# Editing a minibinder against a Luteibacter immunity protein

The target, a contact-dependent growth inhibition system immunity protein from Luteibacter, possibly one domain of it: MSLKPRRGASAYLKPEFILVDTFSGLGLMGRDPMGLSACLNADAEPEILGNAVKGALEKSRWLSLDEYPTFFDWKERKKDEAARDAHLIEAFGYKTRKQLYRDMKCCSIYEADGIIVVSPTVHERLDAWTGEGIDQEDKVAVALSSSLKEIGDALILGFSRCR

The starting binder, 87 residues long: MSLRMRELAMQVYLIGQMFEEFREEARELRRQQPNMPVEEMIDRVMAFIRKVERYYGGRMGGYEFEMLDRMKNLVREIRREVEAENQ

Co-folded model of the target and the binder:
Amino acid sequence: MSLKPRRGASAYLKPEFILVDTFSGLGLMGRDPMGLSACLNADAEPEILGNAVKGALEKSRWLSLDEYPTFFDWKERKKDEAARDAHLIEAFGYKTRKQLYRDMKCCSIYEADGIIVVSPTVHERLDAWTGEGIDQEDKVAVALSSSLKEIGDALILGFSRCR
Amino acid sequence: MSLRMRELAMQVYLIGQMFEEFREEARELRRQQPNMPVEEMIDRVMAFIRKVERYYGGRMGGYEFEMLDRMKNLVREIRREVEAENQ
């Protein structure tokens, strides 16, 4: 059932970095500012990527109904996203938000019942990705109990399938 | 209220927070919800999301676009589950 507890993360790939963020929610999920936000070298070893993925998933929260309005306070979320954009732009020497997001790849990551599923995405807009057009066969499943290398390799394969 | 109906209500609430032009419509839909079967609420939420998308078109920010995309996917998943249970 799609509304049972699961853990979430997203990963982003640029030539300059790989970013792994915790996602939390109650069905609908979004980036959790209190979770992990791991910014890694773009050439990080698979073990390092796998560790970031597991760490991000471990921090994922299944929210109570009381937590939902605060977590999804849209003004605060927009402010947090703008601050993150500004930080990445400064840290990596970009000039504009367009440069930050150009050619950025994204994988959605979910874990339920001991199985991690890495889903590639399509870069639909400058700063938005969609699962539309991604076949089930393009998703990469790996056991949560797998080695860090195996989990990291799953993410690398997921990035190779992004469009 | 079932977990599915609560999720749908929270999506409508969030849409009203994300898009001021639709806040009153979101409130009205939530007010009507206790009198709806889940199948009708699914249809109403999907139509509401698509109405928002038509209004904004390319003017919608990427963050809002991605959140609406995630909402649509979850609504479709809820629909599939409800249909399977009716078999």
């Amino acid at each position: 059932m799609s509304l049972k507890p699961r853990r979430g993360a997203s990963a982003y790939l640029k030539p300059e970095f790989i970013l792994v963020d915790t996602f939390s929610g109650l069905g609908l999920m979004g980036r959790d500012p209190m979770g992990l936000s791991a910014c890694l070298n773009a050439d990080a070893e698979p073990e390092i990527l796998g560790n970031a993925v597991k760490g991000a998933l471990e921090k994922s929260r299944w929210l109570s109904l009381d937590e939902y309005p605060t977590f999804f306070d849209w003004k605060e979320r927009k402010k947090d996203e703008a601050a993150r954009d500004a930080h990445l732009i400064e840290a990596f020497g970009y000039k504009t938000r367009k440069q930050l997001y150009r050619d950025m790849k994204c994988c959605s990551i979910y874990e339920a019942d001991g199985i991690i599923v890495v889903s590639p995405t399509v870069h639909e807009r400058l700063d938005a990705w969609t699962g539309e057009g991604i076949d089930q066969e393009d998703k990469v499943a790996v056991a949560l109990s797998s080695s860090l290398k195996e989990i990291g390799d799953a993410l690398i394969l997921g990035f190779s399938r992004c469009r | 209220m079932s977990l599915r109906m609560r999720e749908l209500a929270m999506q409508v609430y969030l849409i009203g927070q994300m898009f001021e032009e639709f806040r009153e419509e979101a409130r009205e839909l939530r007010r009507q919800q206790p009198n709806m079967p889940v199948e009708e609420m699914i249809d109403r939420v999907m139509a509401f999301i698509r109405k928002v998308e038509r209004y904004y078109g390319g003017r919608m920010g990427g963050y809002e676009f991605e959140m609406l995309d995630r909402m649509k996917n979850l609504v479709r998943e809820i629909r599939r589950e409800v249909e399977a249970e009716n078999q």

The binder's first and fourth helices meet a target surface that includes nonpolar Leu3, Leu28, Leu65, Tyr68, Phe72 and Trp74, charged Lys78 and Glu132, and the stretch from Glu124 to Thr130. All structures and binding outcomes here are computed predictions, not measurements. Each mutant is built on, and compared with, the best design so far, the incumbent.

## 1. Positions 64 and 66

The binder changes glutamate 64 to leucine and glutamate 66 to aspartate. Glu64 hydrogen-bonds to target Trp74 and forms a salt bridge with Lys78; Glu66 lies against target Ala128 and Trp129. With these edits, the binder may well bind far less avidly, by prediction. No reliable pose emerges, and neither edit can be blamed alone.

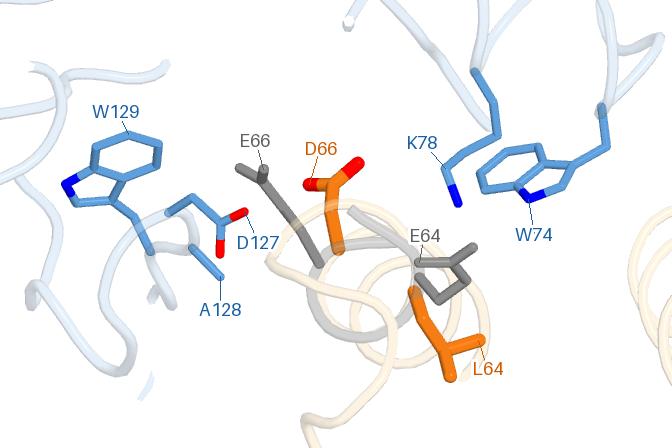
Glutamate 64 to leucine and glutamate 66 to aspartate, overlaid on the earlier pose near target Trp74, Lys78 and Trp129, with old side chains gray, new ones orange and target residues blue. Throughout, dashed lines are the polar contacts of just the one model drawn; the text goes by what most predictions agree on, which may be fewer bonds.

## 2. Positions 64 and 77

Next come glutamate 64 to isoleucine and glutamate 77 to glycine, the latter replacing a contact with target Ser2. This mutant is predicted to stick far worse than the incumbent. Its placement is uncertain. Isoleucine cannot make Glu64's polar bonds and glycine tends to destabilize helices, so either could be responsible.

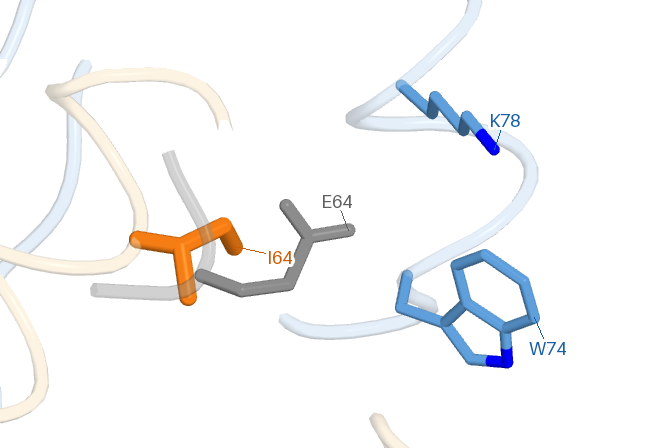
Glutamate 64 to isoleucine, with target Trp74 and Lys78.

## 3. Position 81

The edit is glutamate 81 to leucine. Binder Glu81 touches target Met1 and hydrogen-bonds to Ser2. Predicted recognition of the target is far poorer. The mutant finds no dependable pose, perhaps because leucine cannot hydrogen-bond to the target's N-terminus.

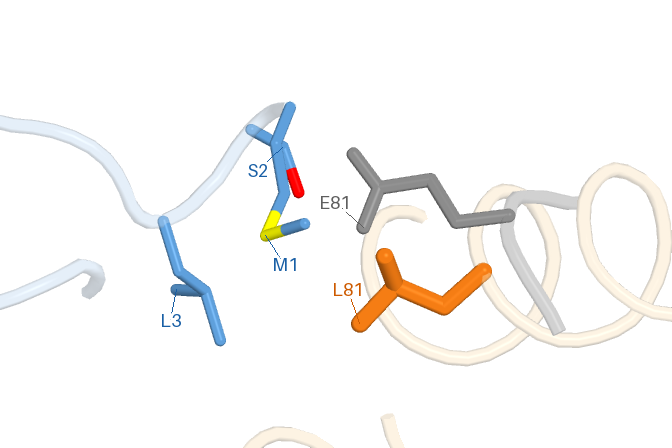
Glutamate 81 to leucine, overlaid on the earlier pose beside target Met1, Ser2 and Leu3.

## 4. Position 11

In helix 1, glutamine 11 to leucine replaces a residue with no consistent target contact. Predicted binding moves upward. Leu11 rests against target Leu28, probably extending the nonpolar patch that binder Met67, Met71 and Leu74 form around it. This mutant becomes the incumbent.

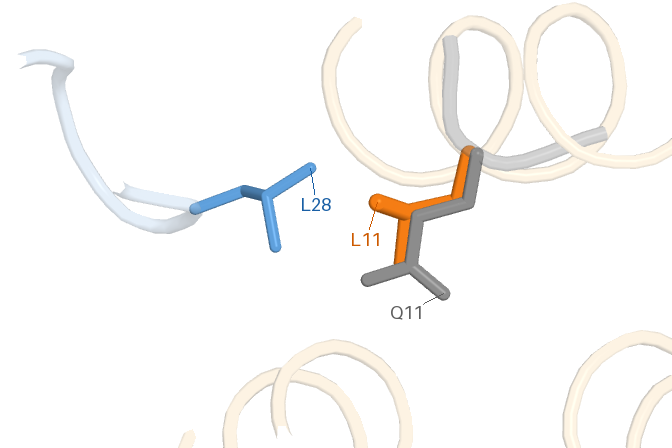
Glutamine 11 to leucine, with target Leu28.

## 5. Position 74

Leucine 74 to methionine alters a helix 4 residue that touches target Leu3, Gly27 and Leu28. The computed verdict is that binding worsens. Methionine keeps all three partners, so local contacts do not explain the drop, though helix 1 rearranges near target Leu65 and Pro69. The incumbent stays.

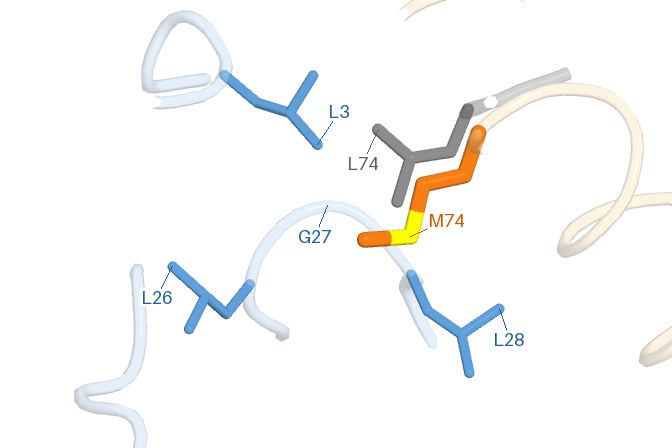
Leucine 74 to methionine, with target Leu3, Gly27 and Leu28.

## 6. Positions 10 and 64

This mutant pairs methionine 10 to isoleucine with glutamate 64 to arginine. Met10 touches target Leu65, Tyr68 and Pro69; Glu64 bonds to target Trp74 and Lys78. The pair leaves predicted binding about the same and is not kept. Ile10 retains only Tyr68, while Arg64 leans on Trp74. The salt bridge thus seems dispensable, at least in this combination.

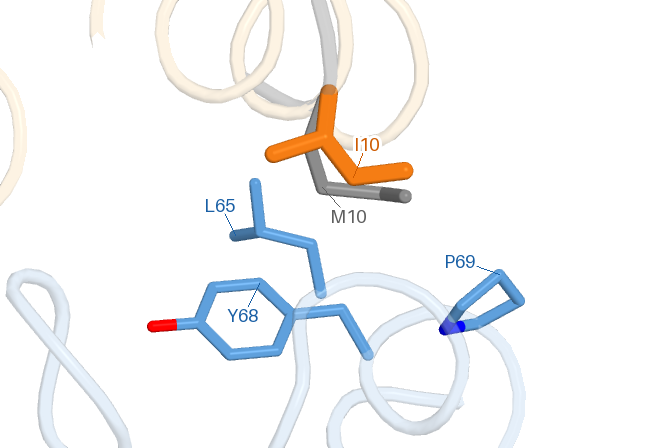
Methionine 10 to isoleucine, with target Leu65, Tyr68 and Pro69.

## 7. Position 70

The edit is arginine 70 to tyrosine. Arg70 lies against target Phe23 and hydrogen-bonds to Tyr110. Going by the prediction, this binder may well bind far less avidly. Tyr70 keeps Phe23 but loses the hydrogen bond, suggesting that a rigid ring cannot replace arginine's flexible, polar reach.

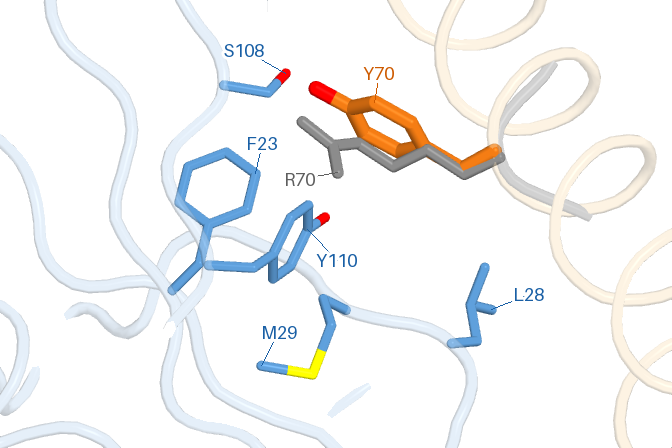
Arginine 70 to tyrosine, with target Phe23, Ser108 and Tyr110.

## 8. Position 64

Glutamate 64 to aspartate shortens the side chain that bonds to target Trp74 and Lys78 by one carbon. The mutant is expected to stick far worse than the incumbent. The pose shifts, and Asp64 hydrogen-bonds to target Ser108 instead. Since aspartate keeps the charge and arginine was tolerated, reach probably matters more than charge.

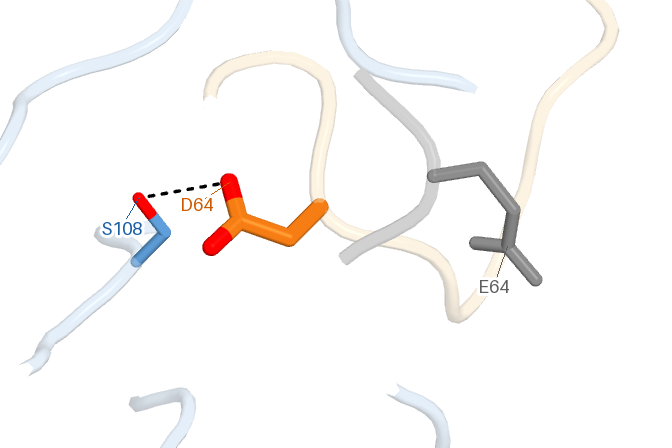
Glutamate 64 to aspartate near target Ser108, with the old binder overlaid on the new pose.

## 9. Positions 7 and 74

Glutamate 7 to methionine accompanies leucine 74 to phenylalanine. Glu7 touches target Leu65 and hydrogen-bonds to the Gly27 backbone; Leu74 meets target Leu3, Gly27 and Leu28. Modelled recognition is essentially intact. Met7 now touches target Leu3 and Leu26, and Phe74 keeps leucine's partners. Nonpolar contact may offset the lost hydrogen bond. Neither edit is retained.

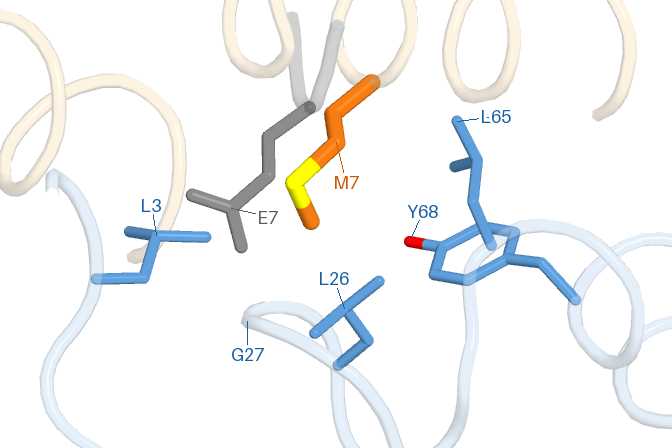
Glutamate 7 to methionine, with target Leu3, Leu26, Gly27 and Leu65.

## 10. Positions 76 and 77

The edits are arginine 76 to lysine and glutamate 77 to arginine. Arg76 forms a salt bridge with target Glu132; Glu77 forms one with target Arg6 and touches Leu3. Predicted binding shows no clear movement. Lys76 preserves its bridge, while Arg77 sits near a like charge, a clash that solvent may soften. The incumbent stands.

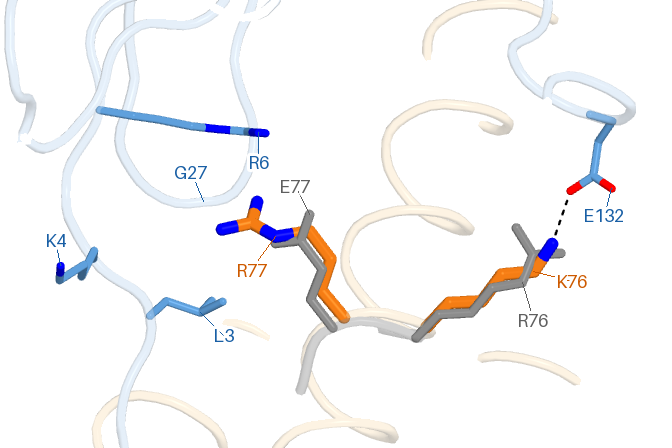
Arginine 76 to lysine and glutamate 77 to arginine, with target Leu3, Arg6 and Glu132.

## 11. Position 14

Leucine 14 to histidine changes a helix 1 residue resting on target Phe72. The computed verdict is greatly worsened binding. His14 still touches Phe72, but helix 1 loses contacts with target Leu65 and Pro69. Placing a polar ring in this greasy patch is probably costly.

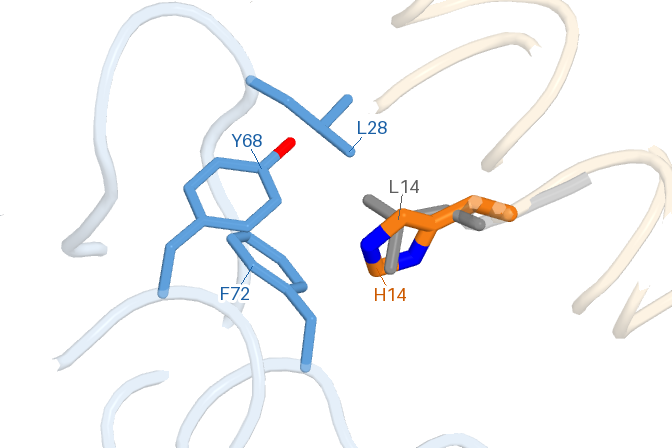
Leucine 14 to histidine, with target Leu28, Tyr68 and Phe72.

## 12. Positions 6 and 18

Here the binder changes arginine 6 to tyrosine and methionine 18 to valine. Its Arg6 only grazes target Leu65, and Met18 touches target Trp74. Together the edits reduce predicted binding. Tyr6 contacts Leu65 and hydrogen-bonds to its backbone, and Val18 keeps Trp74. However, binder Glu7 and Met10 lose Leu65, so tyrosine may merely displace its neighbors; valine could also contribute.

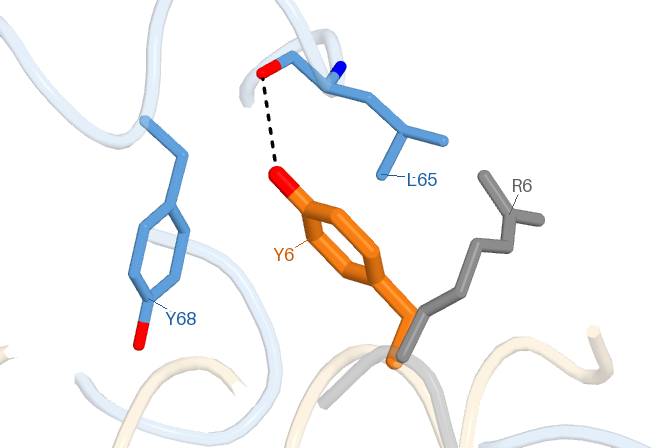
Arginine 6 to tyrosine, with target Leu65 and Tyr68.

## 13. Positions 7 and 66

Glutamate 7 to leucine comes with glutamate 66 to asparagine. Glu7 contacts target Gly27 and Leu65; Glu66 touches target Ala128 and Trp129, hydrogen-bonding to the latter's backbone. This binder may well bind more avidly, as modelled. Leu7 nestles among target Leu3, Leu26, Leu65 and Tyr68, while Asn66 bonds to the backbones of target Asp127 and Trp129. Binder Gln17 also gains hydrogen bonds to target Asp73 and Trp74. Better nonpolar packing and an amide suited to exposed backbone could each help. Both edits enter the incumbent.

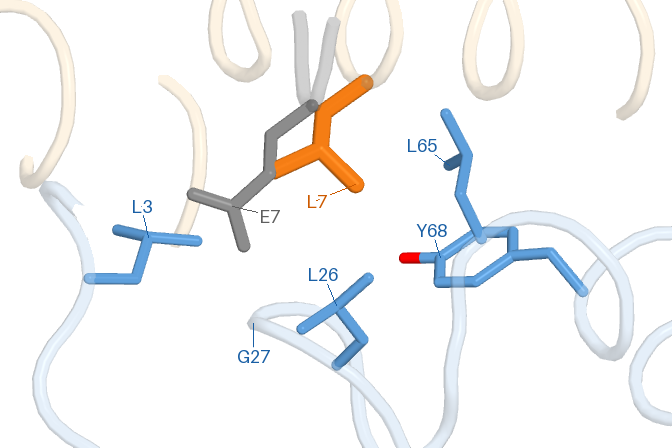
Glutamate 7 to leucine, with target Leu3, Leu26, Leu65 and Tyr68.

## 14. Positions 60 and 74

The edits are methionine 60 to leucine, in a loop whose backbone bonds to target Arg125, and leucine 74 to valine, against target Leu3, Gly27 and Leu28. The mutant is predicted to stick about as well as the incumbent, which stays. Leu60 keeps the bond, which needs no particular side chain. Val74 loses Leu3, but its remaining contacts apparently suffice.

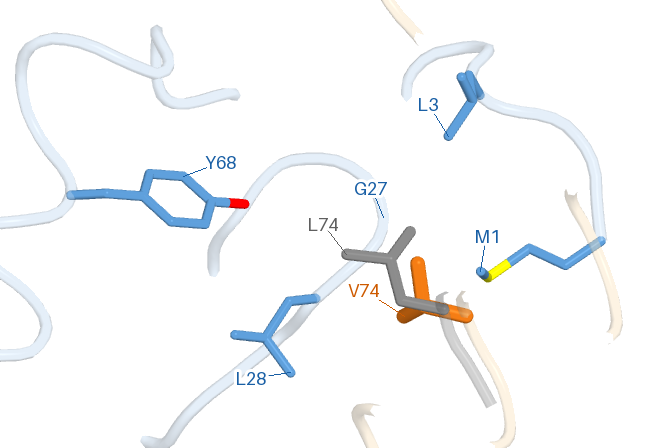
Leucine 74 to valine, with target Leu3, Gly27 and Leu28.

## 15. Positions 64 and 70

Glutamate 64 to aspartate joins arginine 70 to proline. Glu64 contacts target Trp74 and Lys78, and Arg70 touches target Phe23. Predicted recognition is far poorer. Asp64 hydrogen-bonds to Trp74 but loses Lys78, while Pro70 leaves Phe23 and only brushes target Leu28. Aspartate already fared badly alone, and proline probably strains helix 4.

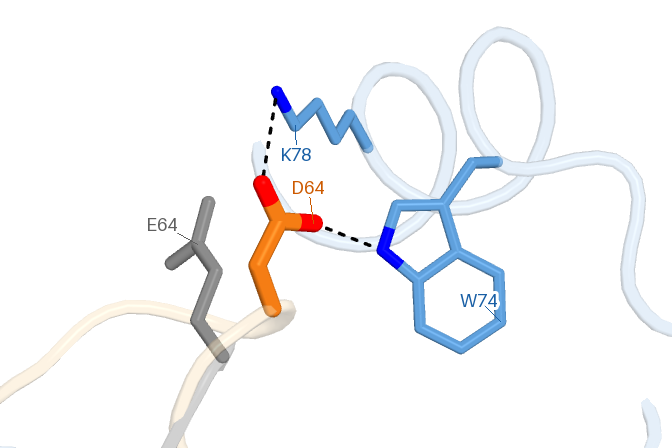
Glutamate 64 to aspartate, with target Trp74 and Lys78.

## What the target wants

The best design is mutant 13, carrying glutamate 7 to leucine, glutamine 11 to leucine and glutamate 66 to asparagine: MSLRMRLLAMLVYLIGQMFEEFREEARELRRQQPNMPVEEMIDRVMAFIRKVERYYGGRMGGYEFNMLDRMKNLVREIRREVEAENQ

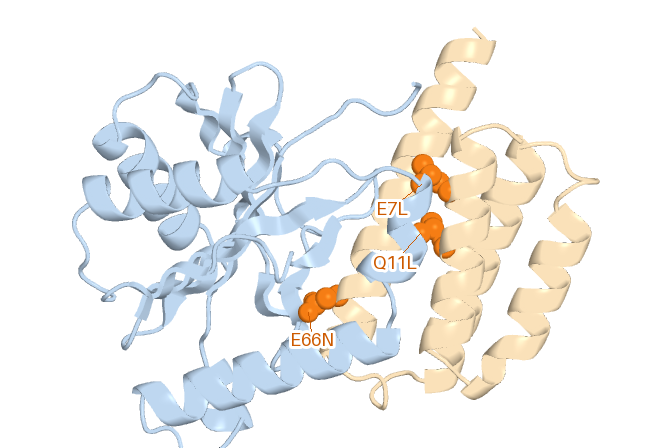
The final complex, with the target pale blue, the binder pale orange and side chains that differ from the start as orange spheres.

Its interface is confidently modelled, and its predicted binding is far better than the starting binder's.

The predictions favor a nonpolar core: binder Leu7 among target Leu3, Leu26, Leu65 and Tyr68, Leu11 on target Leu28, and Leu14 on target Phe72. Binder Met67 and Met71, never edited, also cover Leu28. Position 74 tolerates phenylalanine or valine in paired edits, though methionine alone fares worse.

Around that core, they favor a long polar side chain at binder position 64 beside target Trp74, arginine at 70 against target Phe23, and glutamate at 81. Asparagine at 66 suits the target backbone at Asp127 and Trp129, although it was tested only alongside Leu7. They disfavor aspartate at 64, histidine at 14, tyrosine at 70 and leucine at 81 and, on the weaker evidence of paired edits, leucine or isoleucine at 64 and glycine or proline within helix 4.